# Nanobody swaps against an integron gene cassette protein

A tryptophan, the largest of the amino acids, marks a mostly helical site on this integron gene cassette protein from Burkholderiaceae. Aromatic and charged residues surround it, and the binder facing them is a nanobody.

Target sequence: MGREMTHGIESGEYWDAIEGEAVLAVEQGMDASACPYVAGSDEANYWLFTFENFRARPYVEGGGRAARAGQPITACPSGLESSLREAWEQGWRVTNDGEFRRLKDLEIEFRVTGAIRK

Starting nanobody: QVQLVESGGGLVQPGGSLRLSCAASGFFFRAHNMNWVRQPPGKGLEWVSGINGFSDLTTYADSVEGRFTIIRDNDKKMVYLQMTSLKTEDTAVYYCAKDQGGWVLPTGDLDGLDSEGQGTQVTVSS

Co-folded model of the target and the binder:
């Protein structure tokens, strides 16, 4: 169930290895239950954080591309689980939302992503 | 237990540069998007920039894009804001903020951000 790493380093190499494991799980089409670390551990939390980020990232990017191509938000692919649909829609809104940024005079509504915009 | 300590502010002339630093502790730094927010004199909080845990996605408010760069060092648990081409409207107290974790994009949504420090004052004045 859980796994505990024994080398005493909190170096980038240690966390990079955990990141790589989570990215590989995404690439292999696994789900979150593939996490090999003890629930609640820093390692499990980082694995899951990485897993969800990389699983959602193509959808954020896809929403952004659709917005740049002039497609409406309703072009979001059907059949996505809610978290991936939300990621796609967020990517679309941030990319399409020149008006939304101007409306940030309301202070809270501004959102921008580097990958979608730059 | 969460601590975010900002530093590096000061008085500069328009067109000048500063680098702000944020030292983070008390939480698992790598798993959080990090942000800079600012409060100009007499105004509310304004989101400035964000960076994800992997340093491969950065976001900027339109008012600072092209002039400011956000950087993080996960090993040192540091966030930086490199500011160039400073303008008088950049005058503010700058705060480092973490998100609550679990999301792909560094958000400009202030309601989802935690700031624990006293901030660092940047004053841009001729």
């Amino acid at each position: 169930m859980g796994r505990e790493m024994t080398h005493g380093i909190e170096s980038g190499e240690y966390w990079d290895a955990i990141e790589g494991e989570a990215v590989l799980a995404v690439e292999q089409g696994m789900d979150a239950s593939a996490c090999p670390y003890v629930a609640g551990s820093d390692e499990a939390n980082y694995w899951l954080f990485t897993f969800e980020n990389f699983r959602a990232r193509p959808y954020v990017e896809g929403g952004g591309r659709a917005a740049r191509a002039g497609q409406p938000i309703t072009a979001c692919p059907s059949g996505l689980e809610s978290s991936l649909r939300e990621a796609w829609e967020q990517g679309w809104r941030v990319t399409n939302d020149g008006e939304f940024r101007r409306l940030k005079d309301l202070e809270i509504e501004f959102r921008v992503t580097g990958a979608i915009r730059k | 237990q969460v601590q975010l300590v900002e530093s590096g502010g000061g008085l500069v002339q328009p067109g000048g540069s500063l680098r702000l630093s944020c030292a983070a502790s008390g939480f698992f730094f790598r798993a959080h998007n990090m942000n800079w927010v600012r409060q100009p004199p007499g105004k509310g909080l304004e989101w400035v920039s964000g960076i994800n845990g992997f340093s491969d996605l950065t976001t900027y408010a339109d008012s600072v894009e092209g002039r400011f760069t956000i950087i993080r060092d996960n090993d040192k648990k540091m966030v930086y804001l490199q500011m160039t081409s400073l303008k008088t409207e950049d005058t503010a107290v700058y705060y480092c903020a973490k998100d609550q974790g679990g999301w792909v994009l560094p958000t400009g949504d202030l309601d989802g951000l935690d700031s624990e420090g006293q901030g660092t004052q940047v004053t841009v004045s001729s």

All structures and binding changes here are computed predictions, not measurements. Numbering runs sequentially along each chain and follows no antibody scheme. Each mutant is made from, and compared with, the best design so far, called the parent sequence.

## R30I

Binder R30, in the first binding loop (CDR1), lies against target W15 and Y46, hydrogen-bonds to Y46 and forms a salt bridge with D16. Up, down or flat: where does binding go with isoleucine here?

Prediction: Down. The mutant has no reliable pose, probably because isoleucine supplies neither the charge nor the hydrogen bond.

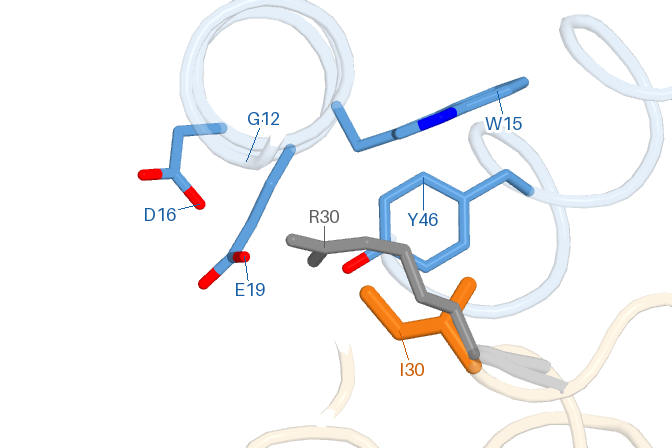
R30I, with the old side chain gray, the new one orange, and target G12, W15, D16, E19 and Y46 blue. Dashes in these pictures mark polar contacts in a single prediction; the discussion ignores those that don't recur across predictions.

## D56T and L110F

Binder D56, in CDR2, forms a salt bridge with target R57, while binder L110, in CDR3, has no steady contact. Is the D56T, L110F mutant a stronger binder than the parent sequence?

Prediction: No, weaker. Its placement is uncertain. Losing the salt bridge is a plausible cause, though the two swaps cannot be separated.

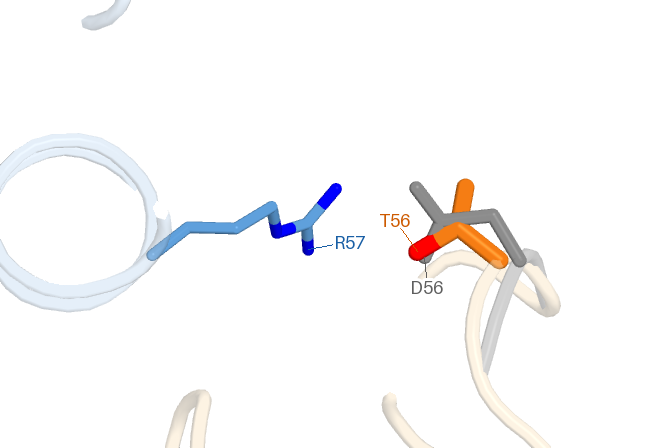
D56T beside target R57.

## F28W

Binder F28, in CDR1, rests against target W15 and Y46. Is the effect of F28W on affinity positive, negative or null?

Prediction: Negative. No dependable pose emerges. The larger, rigid ring system may fit poorly against these two aromatics.

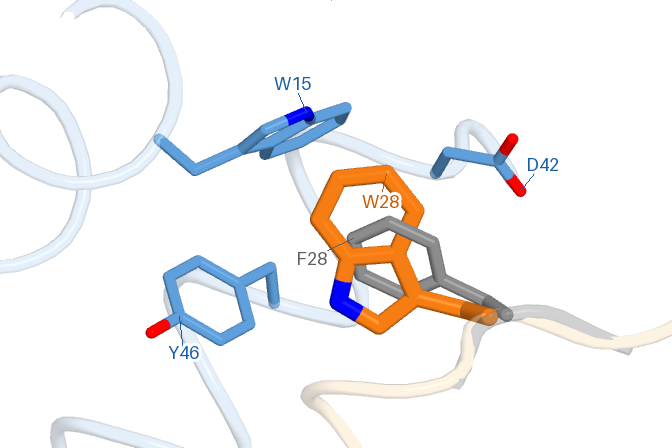
F28W with target W15, D42 and Y46.

## F28R

Arginine now replaces the same binder ring beside target W15 and Y46. True or false: F28R weakens binding?

Prediction: False; binding barely shifts. The arginine meets the same two residues, in a different binding pose. Its flexible chain may adapt where tryptophan cannot. The parent sequence keeps F28.

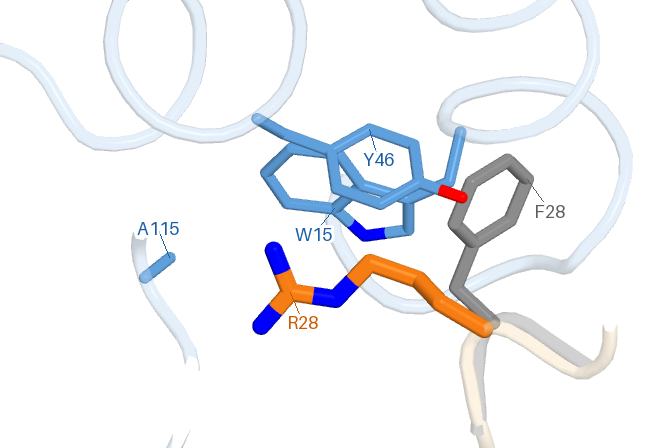
F28R with target W15, Y46 and A115.

## F54N

Binder F54, in CDR2, nestles among target E19, F49, T50, N53 and the target's own F54. Could you tell me whether F54N loses or gains affinity?

Prediction: It loses affinity. The mutant cannot be placed with confidence. Small, polar asparagine probably covers too little of this surface.

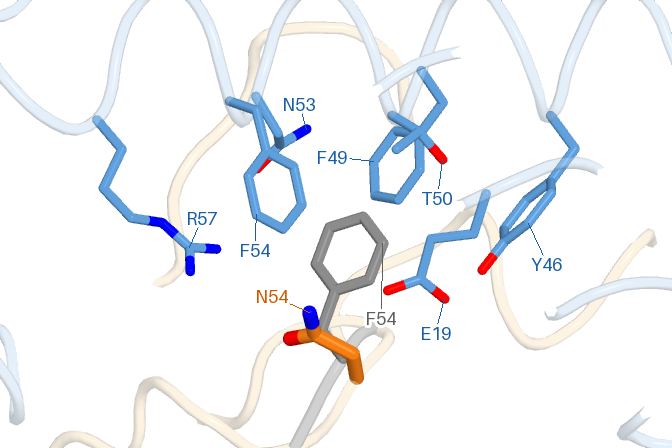
F54N amid target E19, Y46, F49, T50, N53, F54 and R57.

## F54T

Threonine replaces that binder phenylalanine next to target F49 and T50. Does binding go up, go down or stay flat?

Prediction: Down. The pose is unresolved, and threonine's methyl group seems a poor substitute for a whole ring.

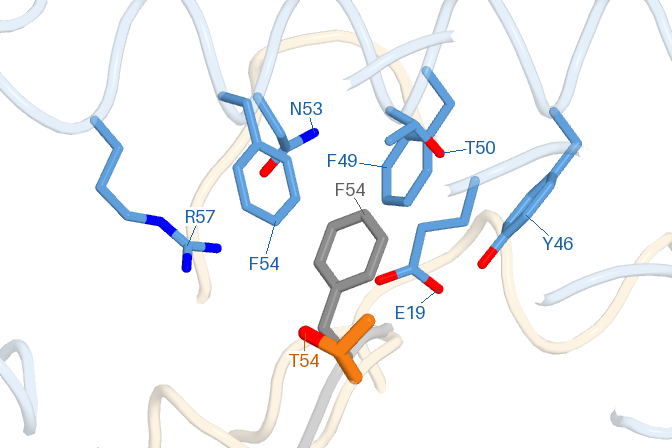
F54T amid target E19, Y46, F49, T50, N53, F54 and R57.

## R30M

Binder R30 stretches along target W15 and Y46 and pairs with D16. Does the R30M mutant bind more strongly than the parent sequence?

Prediction: No, more weakly. No trustworthy pose appears. Methionine keeps much of arginine's length, which suggests that the charged, hydrogen-bonding tip matters.

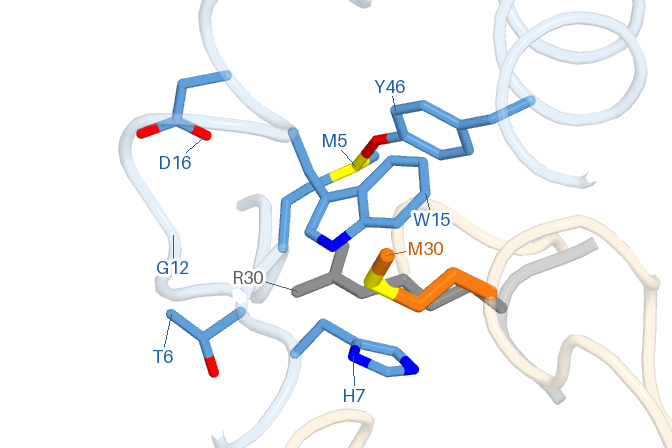
R30M with target M5, T6, H7, G12, W15, D16 and Y46.

## F54S

Binder F54 spans target E19 and the helix bearing F49. Is the effect of serine here on affinity positive, negative or null?

Prediction: Negative. The binder's position is again unclear. Serine, like asparagine and threonine, probably lacks the necessary hydrophobic bulk.

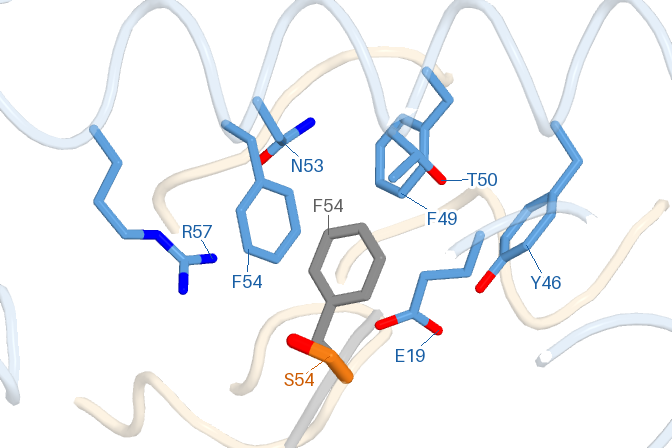
F54S amid target E19, Y46, F49, T50, N53, F54 and R57.

## L57Q and T107W

Neither binder L57, in CDR2, nor T107, in CDR3, touches the target consistently. True or false: L57Q with T107W makes a weaker binder?

Prediction: False; binding stays about level. The pose shifts, binder Q57 grazes target R57, and binder L113 meets target F110. The new tryptophan finds no steady partner, so its bulk probably goes unused. Neither swap is kept.

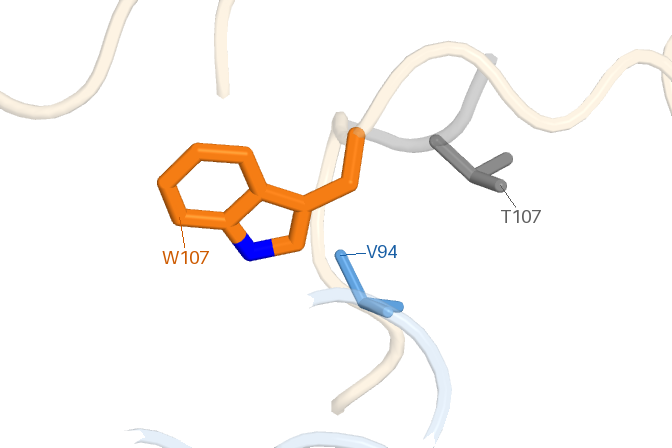
T107W with target V94.

## L57I and G108R

Binder L57 and G108, the latter in CDR3, both lack steady target contacts. Would you kindly say whether L57I with G108R loses or gains affinity?

Prediction: It gains a great deal. In a shifted pose, binder I57 brushes target R57, and binder R108 just reaches target D97 and E99. Attraction to these acids may help, but such light contacts do not explain so large a gain, and neither swap can be credited alone. Both enter the parent sequence.

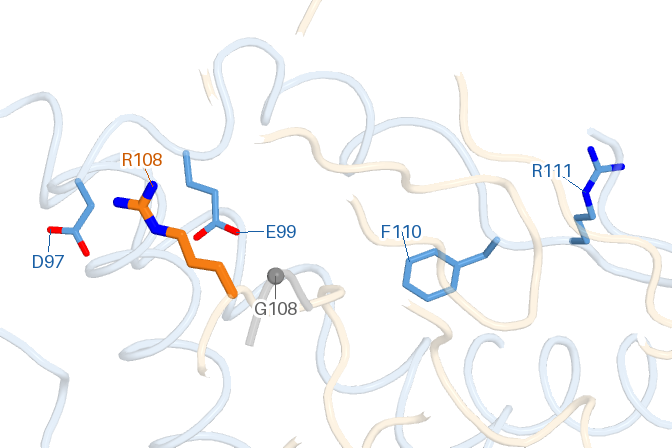
G108R with target D97, E99, F110 and R111.

## A31M

Binder A31, in CDR1, touches only target F49. Up, down or flat: how does A31M move binding?

Prediction: Up. Methionine reaches target N45 and Y46 as well as F49, probably filling space that alanine leaves open. The pose adjusts, and binder R30 adds a salt bridge to target E19. M31 is carried forward.

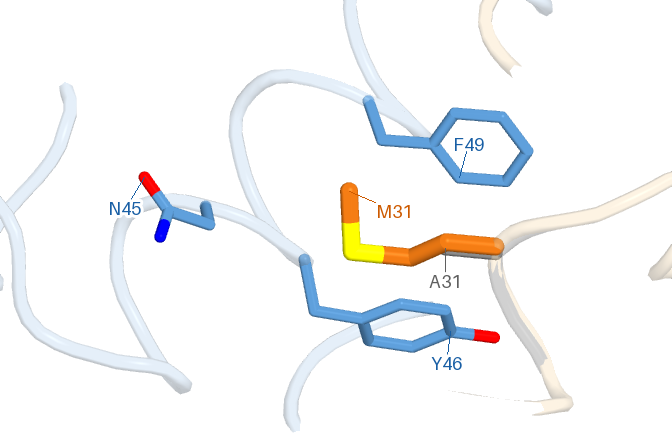
A31M with target N45, Y46 and F49.

## R30F and V104S

Binder R30 now pairs with target D16 and E19, leans on W15 and Y46, and hydrogen-bonds to the G12 backbone. Binder V104, in CDR3, contacts target N53 and V60. Is the R30F, V104S mutant a stronger binder than the parent sequence?

Prediction: No, far weaker. It has no convincing pose. Losing arginine's charge probably hurts, as in the earlier swaps at this position, and losing valine's packing may add to the cost.

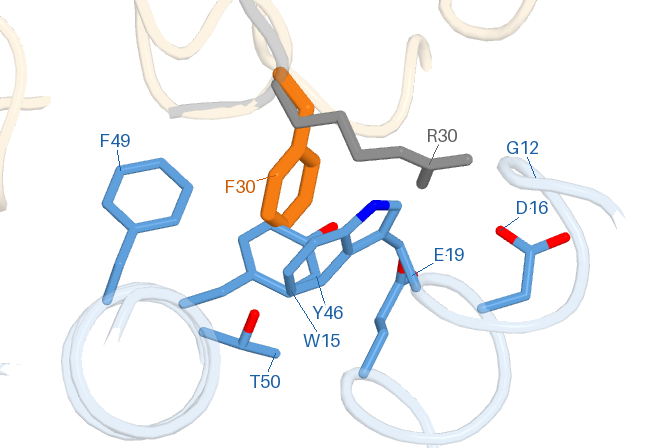
R30F with target G12, W15, D16, E19, Y46, F49 and T50.

## D56L

Binder D56 still pairs with target R57. Is the effect of D56L on affinity positive, negative or null?

Prediction: Strongly negative. The pose becomes unreliable. Leucine branches like aspartate but is uncharged, pointing to the lost salt bridge as the likely cause.

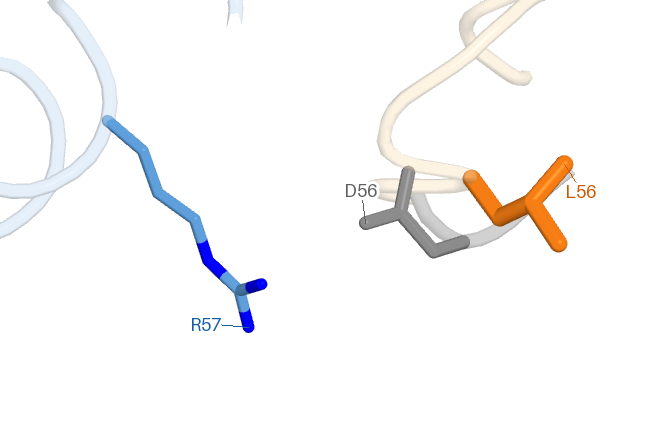
D56L beside target R57.

## G53A

Binder G53, in CDR2, makes no lasting contact with the target. True or false: G53A weakens binding?

Prediction: False, it strengthens it. The new methyl group meets target F49. As the pose shifts, binder I57 reaches target F110 and binder W103 reaches target E52 and A56, while binder V104 leaves target N53. Alanine may fill a small gap or steady the loop. A53 joins the parent sequence.

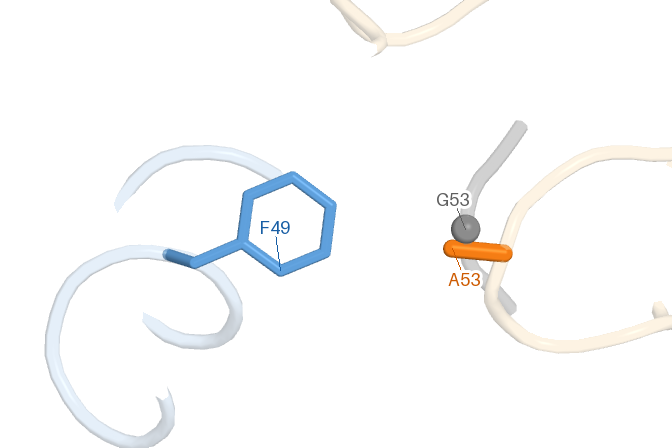
G53A beside target F49.

## D56E

Glutamate replaces binder D56, the salt-bridge partner of target R57. Could you please tell me whether this mutant loses or gains affinity?

Prediction: It loses affinity. Glutamate keeps the bridge and lies against target R57, but the pose moves and binder W103 parts from target E52 and A56. The longer side chain may nudge the binder out of register.

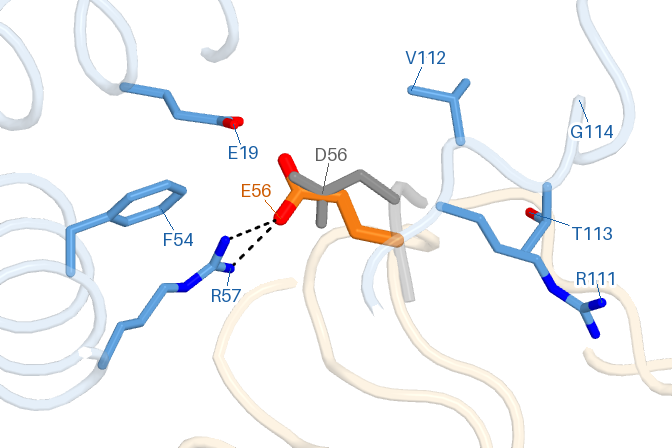
D56E with target E19, F54, R57, R111, V112, T113 and G114.

## D56G

Binder D56, paired with target R57, becomes glycine. Is binding up, down or flat?

Prediction: Far down. Glycine holds no steady contact, and the pose shifts. Binder V37 and L45 meet target F110, and binder W103 meets target N53, but binder F54, I57 and L105 lose target F49, F110 and Q90, respectively. The salt bridge probably helps position the wider interface.

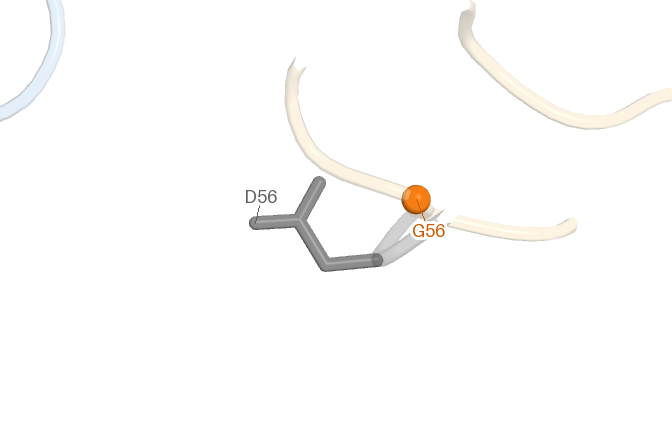
D56G, with no target residue close enough to be drawn.

## What does this target want from a binder?

The best design carries A31M, G53A, L57I and G108R. It has a confidently modelled interface and is predicted to bind far better than the start.

Best sequence: QVQLVESGGGLVQPGGSLRLSCAASGFFFRMHNMNWVRQPPGKGLEWVSGINAFSDITTYADSVEGRFTIIRDNDKKMVYLQMTSLKTEDTAVYYCAKDQGGWVLPTRDLDGLDSEGQGTQVTVSS

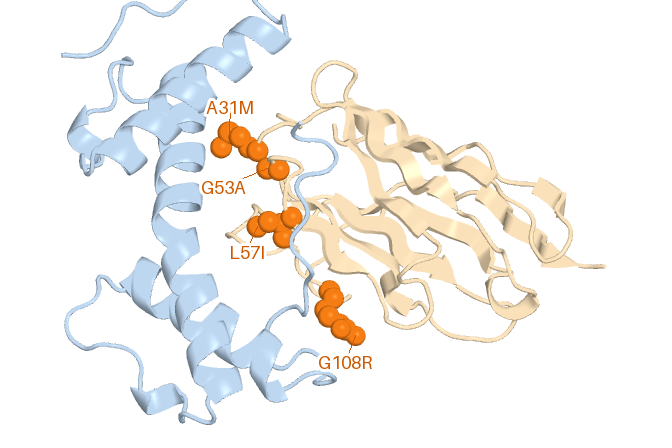
The whole complex, with the target pale blue, the binder pale orange, and the side chains changed by A31M, G53A, L57I and G108R as orange spheres.

The predictions favor a binder that covers target W15, Y46 and F49 with nonpolar side chains: phenylalanine at binder positions 28 and 54, methionine at 31 and alanine at 53. Arginine is tolerated at 28. They also favor matched charges, with binder R30 facing target D16 and E19, and binder D56 facing target R57.

Binder W103, V104 and L105 extend the modelled packing across target residues including A56, V60, A87 and Q90. Binder I57 and R108 are favored as a pair, for reasons the contacts leave unclear.

The predictions argue against uncharged replacements at binder position 30, small polar residues at 54, tryptophan at 28, and either removing or lengthening the acid at 56.